# Mutational analysis of a minibinder against a Spirochaetales SLH domain-containing protein

The target was the SLH domain-containing protein from Spirochaetales bacterium.

Target sequence: MRKSLVLLSVFLLTQLGQVFAQSNDLEDHFLAQKQADYATSAYFVLAAAGIVPATSTPEQAVSVLAGKHWGLPGTAQAAPITFGELSLLLMRAFQIPGGIFYTWFPNTRYAAHEIVYRGFVDSDWAPDRVLTPYETLQVLNAVLAWKDGRR

Starting binder sequence: ETVEEAAEYYRAVDPDDPYRVLAFLRLERAVYRVIEAYERALADPGSSPEEREALRRRLERARELLTELREHSGSRKLDQVIAAVDAALA

Predicted starting complex, target first:
Amino acid sequence: MRKSLVLLSVFLLTQLGQVFAQSNDLEDHFLAQKQADYATSAYFVLAAAGIVPATSTPEQAVSVLAGKHWGLPGTAQAAPITFGELSLLLMRAFQIPGGIFYTWFPNTRYAAHEIVYRGFVDSDWAPDRVLTPYETLQVLNAVLAWKDGRR
Amino acid sequence: ETVEEAAEYYRAVDPDDPYRVLAFLRLERAVYRVIEAYERALADPGSSPEEREALRRRLERARELLTELREHSGSRKLDQVIAAVDAALA
Repeated sequence: MRKSLVLLSVFLLTQLGQVFAQSNDLEDHFLAQKQADYATSAYFVLAAAGIVPATSTPEQAVSVLAGKHWGLPGTAQAAPITFGELSLLLMRAFQIPGGIFYTWFPNTRYAAHEIVYRGFVDSDWAPDRVLTPYETLQVLNAVLAWKDGRR
Repeated sequence: ETVEEAAEYYRAVDPDDPYRVLAFLRLERAVYRVIEAYERALADPGSSPEEREALRRRLERARELLTELREHSGSRKLDQVIAAVDAALA
């Protein structure tokens, strides 16, 4: 009985420490990547849009996409996020209006063109461009500024 | 990370910095963890009145910090977090 109580106490302390370390490690791990991973990028977008709680995991955030039918992968992948995927994710999550082609055929290519057209990026980035973490956050921050009426 | 630490980081990061979104999410996460802890304590018949009161004071302090940041930065996103704290304290 005493051994079971000690094991339960160690388990609970381990879970608490893991939760705090996991939260700080998520941002640090993301920023250390050469190429931004899809799942963590989706988490930042969905949490910033208020679609998932800030306490969500990247896996939970991507699971939410499976139910949305936005034309975006709904499973956690090791693959990096592309500009087209980020653009579509941003336009869907923040309800950014697109041109008539995007409105009828909301896909990564038309979304990327809209993000470039709106000036959220400084260059004519191709939809298949693999983004760095810094580039991913730059585009997200530009959209957030637009949503706040600061752009 | 505590609400105080996350609030200090958020205050220090330029609104136009790409890191601003990370600062906000860290702050929101810290606040929601206190909310969740308070709600668990309220739902647990084994929790002490001292624990509930300590968590309530942490939420009240969090509300003060969020209000100060809202007035300083002007960001409307903080209104949702303040509303969540107010709902938990009600």

All structures and binding changes reported here were computed, and none was observed experimentally.

## Helix 2 and the preceding loop

The first variant carried L25->F in binder helix 2, where the leucine rested against target F44 and A47. The mutation was predicted to hurt binding, so the starting design remained the reference. The phenylalanine kept those partners and reached target A48. Binder V21 gained contact with target N141, while binder R29 lost its packing against target T55. The larger ring may have shifted the helix, and its wider reach brought no advantage.

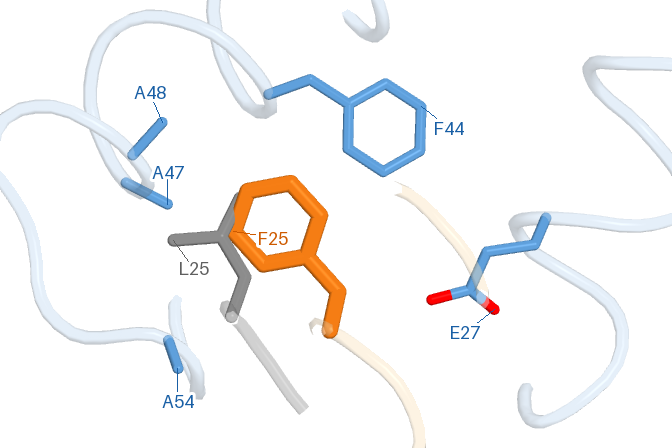
L25->F beside target F44, A47 and A48, with the old side chain in gray, the new one in orange and target residues in blue. Each close-up shows one of several predicted models, with close polar atoms joined by dashes; the text follows the consensus of the predictions, so the two can differ.

P18->L replaced a helix 2 proline that lay against target Y134, L137 and Q138. The change seemed to do essentially nothing to predicted binding. Leucine met the same residues, suggesting that this patch needed nonpolar cover more than proline's rigid ring.

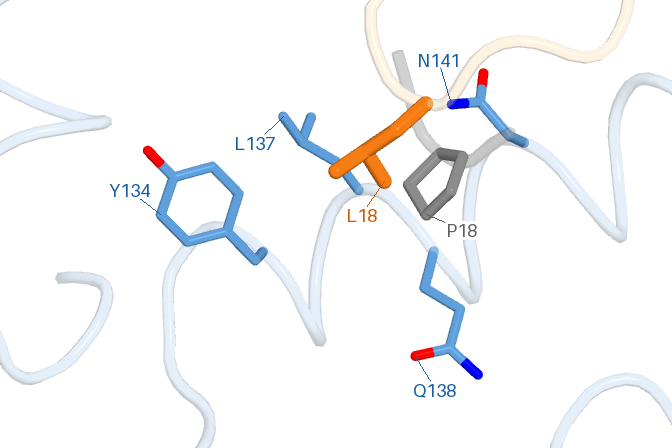
P18->L beside target Y134, L137, Q138 and N141.

P15->A altered the loop before helix 2, where the proline only grazed target N141 and R150. The model rated it a likely wash. Alanine made the same glancing contacts, so the ring probably contributed little.

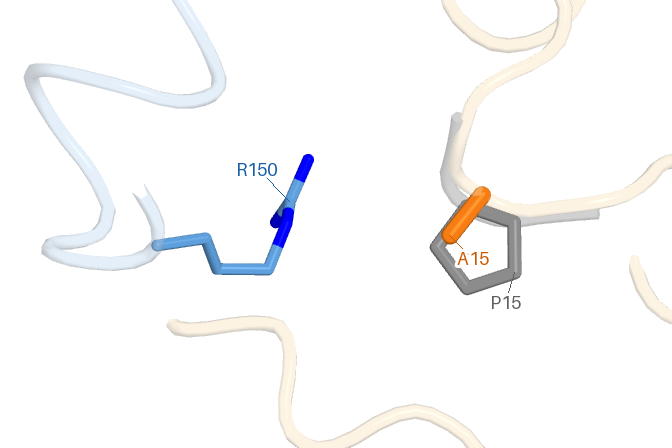
P15->A near target R150.

Y32->S removed an aromatic ring from helix 2 that had only brushed target T55. This variant was predicted to associate with the target more readily than the reference, and it became the new reference. Serine was equally marginal to T55, but hydrogen bonds appeared elsewhere. Binder R26 bonded to target N24, and binder R76 bonded to the backbone of target K147 and, through its own backbone, to target D148. Removing bulk may have let the binder settle differently, although the contacts at position 32 did not themselves explain the gain.

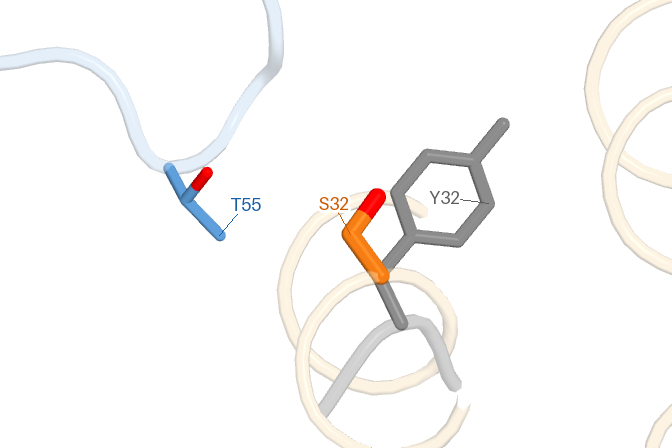
Y32->S near target T55.

L22->W enlarged a helix 2 residue that nestled among target E27, L31, F44 and L137. As a result, much of the predicted affinity was lost. Tryptophan retained E27 and L31 but no longer reached F44 or L137. Binder P18 also came away from target L137, and binder R76 lost its hydrogen bonds to the backbone of target K147 and D148. The indole was probably too large for this mostly hydrophobic site and disturbed the packing around it.

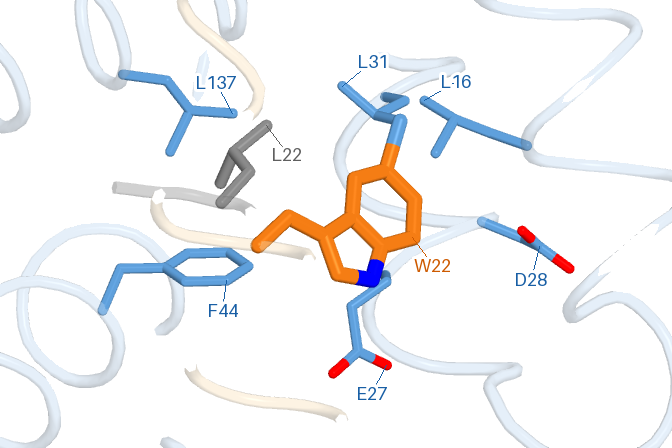
L22->W among target E27, L31, F44 and L137.

## Helix 4 and the far end of helix 2

R76->H changed a helix 4 arginine that lay against target D148 and hydrogen-bonded to it and to the backbone of target K147. The mutation was not predicted to change binding appreciably, and the reference kept its arginine. Histidine made only faint contact with D148, while binder R26 gained packing against target N24. The arginine's bonds thus appeared dispensable, perhaps because exposed polar groups are satisfied nearly as well by water.

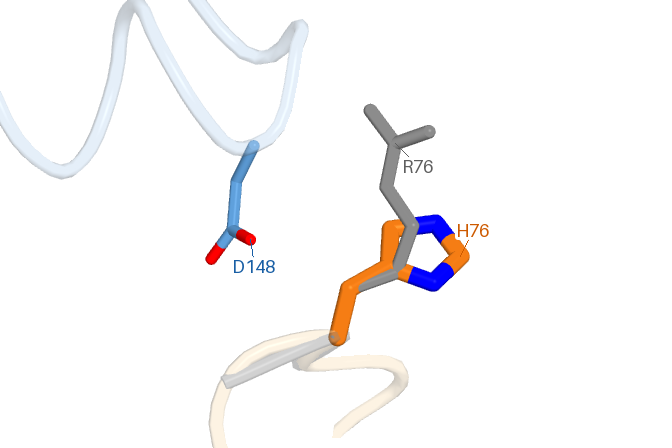
R76->H near target D148, with the old binder laid onto the new pose.

S32->K placed a long, charged side chain where serine had scarcely reached target T55. In the model, the change seemed to hurt binding. Lysine made no firmer contact with T55, and the hydrogen bond from binder R26 to target N24 disappeared. Since serine outperformed both tyrosine and lysine, small size was probably what suited this position.

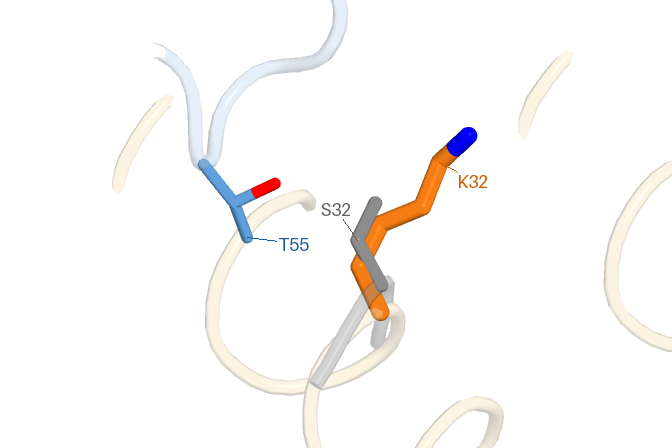
S32->K near target T55.

K77->V replaced a helix 4 lysine that hydrogen-bonded to the backbone of target A48 and leaned on target L144. It was likely a severe setback for predicted binding. The variant could not be placed on the target with confidence, so its contacts were unknown. Valine has neither lysine's reach nor its amino group, and its branched shape is less favorable in a helix. Any of these differences could have mattered.

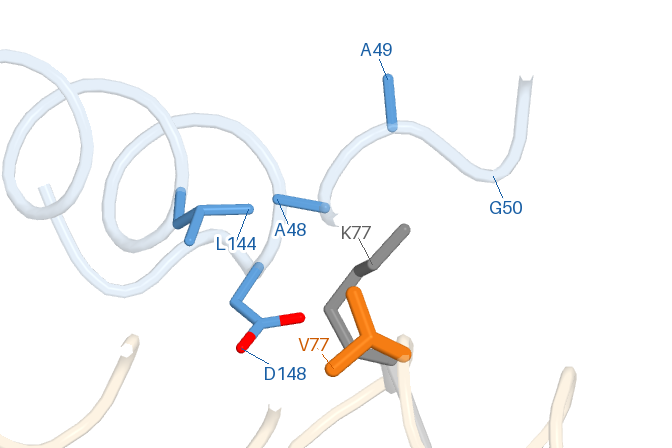
K77->V near target A48, L144 and D148, with the variant laid onto the earlier design's pose.

Q80->R changed a helix 4 glutamine that had no persistent contact with the target. The variant was expected to associate more readily than the reference and took its place, carrying S32 forward. The arginine hydrogen-bonded to the backbone of target A47 and A48. Binder R26 traded its bond to target N24 for packing against target E27, and binder R76 lost its packing and its own backbone's bond with target D148. The long guanidinium side chain probably reached carbonyl oxygens at the end of a target helix that glutamine could not engage.

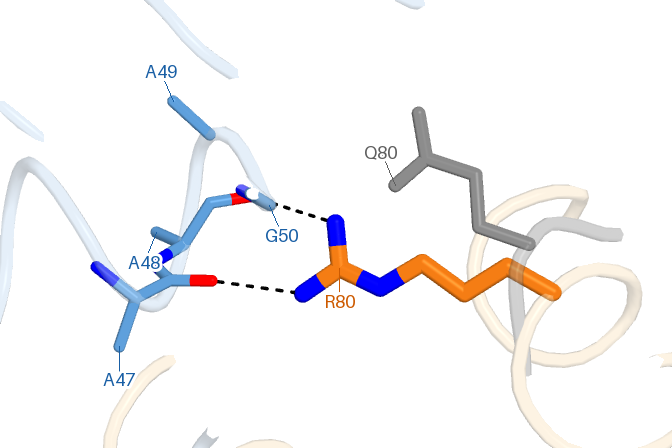
Q80->R beside target A47, A48, A49 and G50.

R33->A truncated a helix 2 arginine that only skimmed target S23 and T55. Predicted affinity fell sharply as a result, and no reliable bound arrangement emerged. Such faint contacts did not account for so large a loss. The arginine may have contributed through its charge or by supporting the binder's own structure.

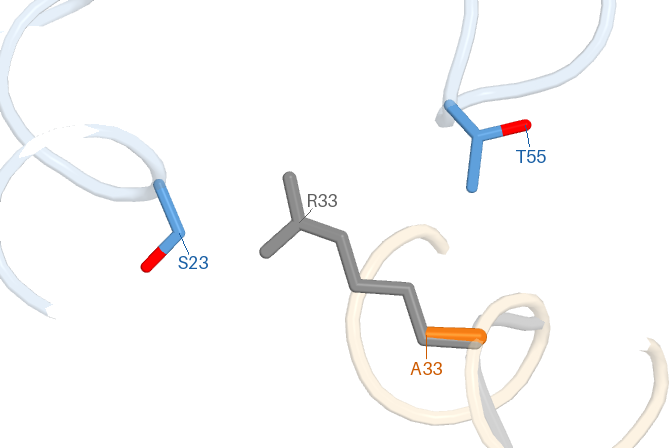
R33->A near target S23 and T55, with the variant laid onto the earlier design's pose.

## The margins of the interface and the binder's body

R20->F exchanged charge for an aromatic ring early in helix 2, where the arginine had no lasting target contact. The mutation was predicted to help binding, and F20 joined S32 and R80 in the reference. The phenylalanine itself only grazed target N141, but the backbones of binder P15 and D17 now hydrogen-bonded to that residue. The benefit was therefore probably indirect, with the ring helping to position the preceding loop against the target.

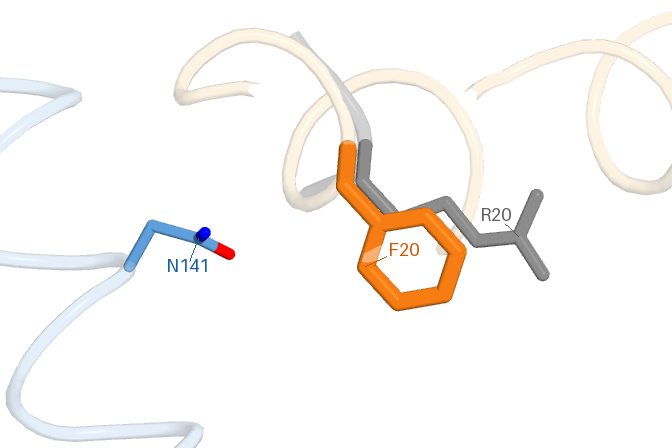
R20->F near target N141.

R80->Q restored the original helix 4 glutamine in place of the arginine bonded to the backbone of target A47 and A48. The change seemed to hurt computed binding, and R80 was retained. Glutamine again failed to engage the target consistently. Binder K77, which by then formed a salt bridge with target D148, gave it up for a hydrogen bond to the backbone of target A48. The reversal supported a direct role for R80, which may also have freed K77 to pair with the aspartate.

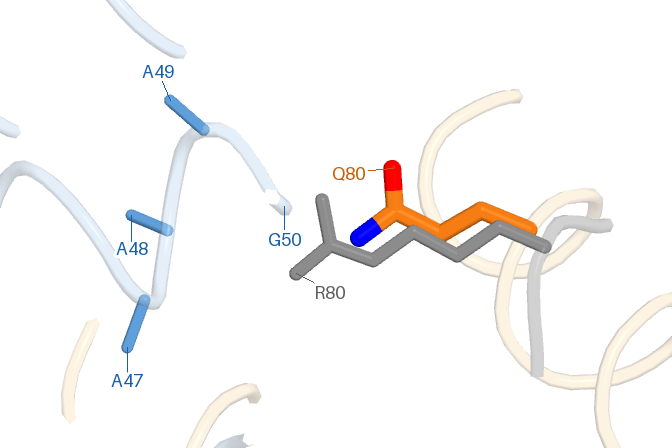
R80->Q beside target A47, A48, A49 and G50.

E1->Q removed the side-chain charge from the binder's first residue, which hydrogen-bonded to target N24. By prediction, this was likely a wash. Glutamine lost that bond and only brushed target S23, suggesting that a polar contact from a presumably mobile chain end was worth little.

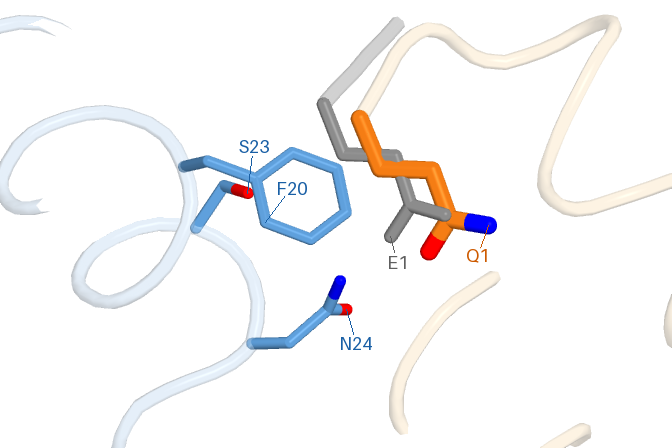
E1->Q near target F20, S23 and N24.

L65->I altered a residue in binder helix 3 that made no regular contact with the target. The variant was predicted to associate about as readily as the reference. Isoleucine likewise stayed clear of the target, and the conservative exchange probably left the binding surface intact.

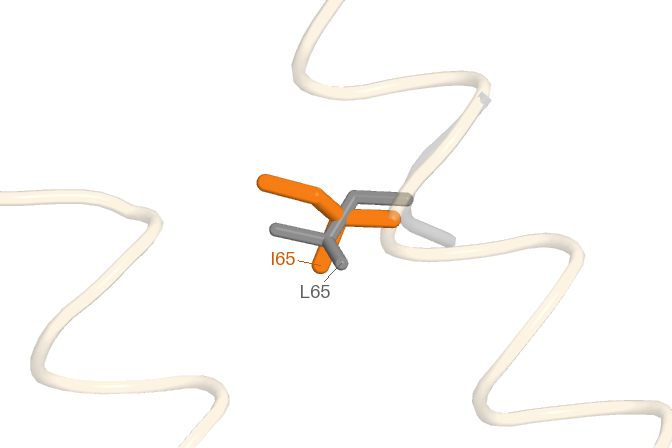
L65->I, with no target residue close enough to be drawn.

## The loop at target N141 and the middle of helix 2

P15->T replaced the loop proline, whose backbone now hydrogen-bonded to target N141. Predicted affinity was neither gained nor lost to any clear extent. Threonine preserved the backbone bond, as expected for an interaction that does not use the side chain. The salt bridge between binder K77 and target D148 disappeared without evident cost.

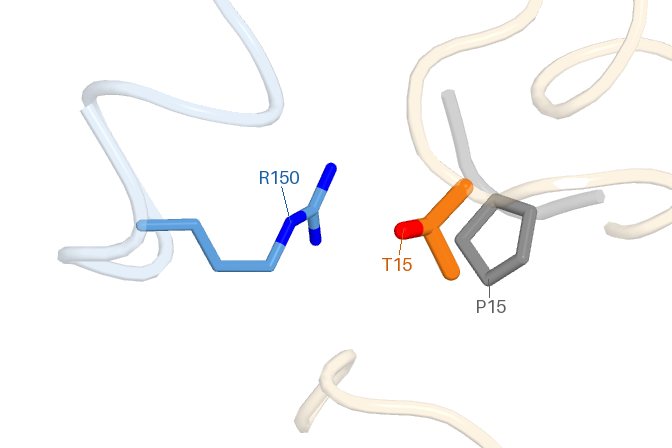
P15->T near target R150.

P15->A was then tested again, this time on a reference in which the proline's backbone was bonded to target N141. It was not predicted to alter binding noticeably. Alanine also kept the bond. The similar results for proline, threonine and alanine suggested that backbone placement mattered more here than side-chain identity.

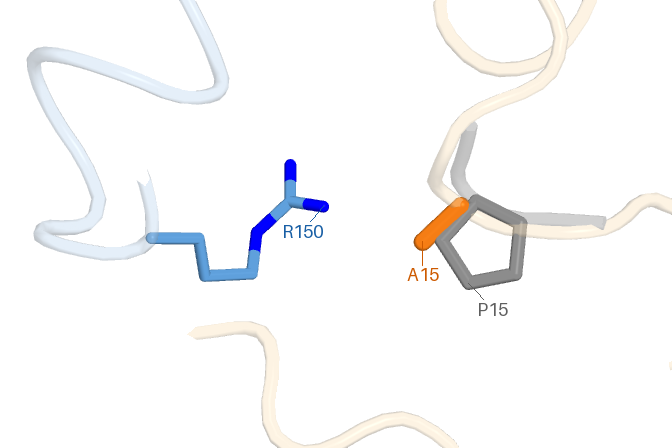
P15->A in the later reference, near target R150.

R26->L replaced a helix 2 arginine that, in the current reference, lay against target N24 and hydrogen-bonded to it. The change seemed to leave modelled binding about where it was. Leucine packed against target E27 instead. The new contact may have offset the lost ones, or neither may have contributed much.

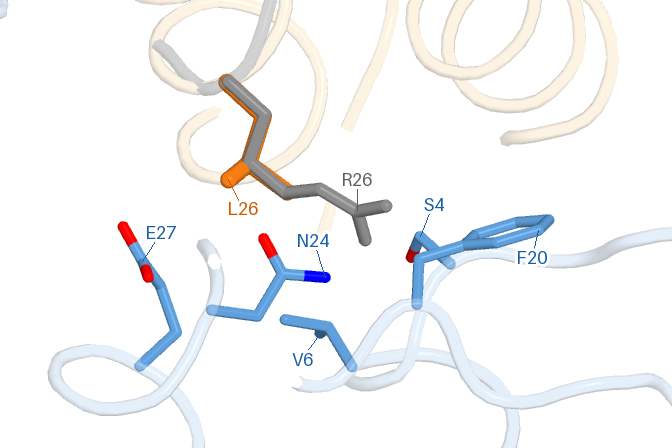
R26->L near target F20, N24 and E27.

L22->V shortened the helix 2 leucine seated among target E27, L31, F44 and L137. The prediction marked it as a likely wash, and leucine was kept. Valine held on to E27 and F44 but fell short of L31 and L137, while binder V21 gained contact with target N141. Taken with the tryptophan variant, this suggested that the site tolerated underfilling far better than crowding, and that contact with F44 may have been the part worth preserving.

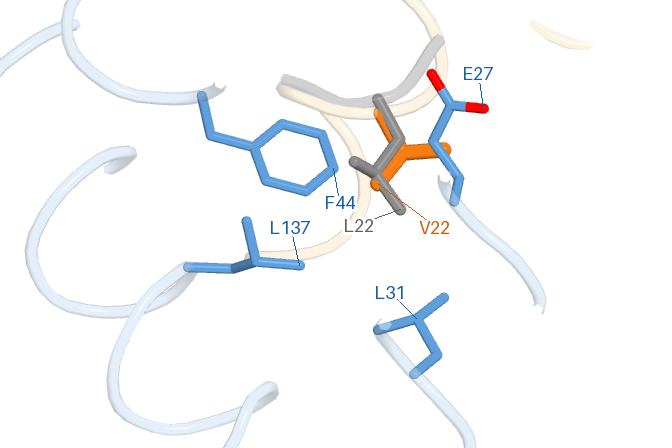
L22->V among target E27, L31, F44 and L137.

## The resulting interface

The best design combined Y32->S, Q80->R and R20->F. It was predicted to bind far better than the starting design, and its interface was modelled with confidence.

Final binder sequence: ETVEEAAEYYRAVDPDDPYFVLAFLRLERAVSRVIEAYERALADPGSSPEEREALRRRLERARELLTELREHSGSRKLDRVIAAVDAALA

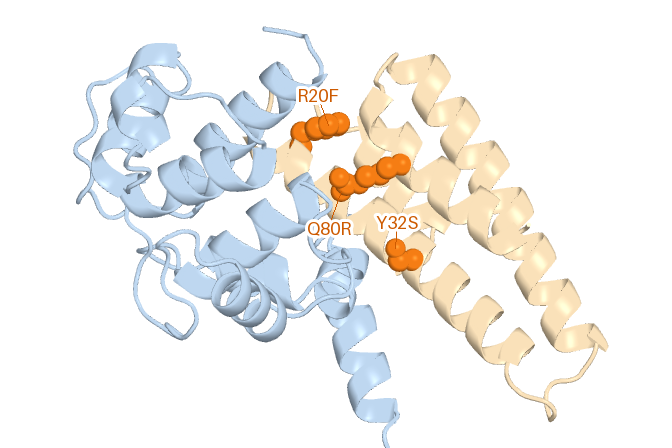
The final complex, with the target in pale blue, the binder in pale orange and side chains that differ from the start as orange spheres.

The predictions favored a closely fitted hydrophobic face on binder helix 2. Binder P18, Y19, V21, L22 and L25 covered a target surface that included L31, F44, A47, Y134, L137, L140 and L144. Moderate aliphatic side chains suited this face: proline or leucine at 18, leucine or valine at 22, and leucine at 25. Further along, binder R29 formed a salt bridge with target E27 and hydrogen bonds to target Y43 and the A54 backbone, although it was never mutated.

On binder helix 4, the predictions favored long, basic side chains, with arginine at 80 for the backbone of target A47 and A48, and lysine at 77 within reach of target A48 and D148. They also favored a small residue at binder position 32, arginine at 33 and phenylalanine at 20, the last apparently helping the binder's loop backbone meet target N141. These three positions mattered despite minimal direct contact, whereas binder positions 1, 15, 26, 65 and 76 tolerated the replacements tried. The changes to avoid, according to the predictions, were bulky aromatics at binder positions 22 and 25, large side chains at 32, and shortening of the basic residues at 33, 77 and 80.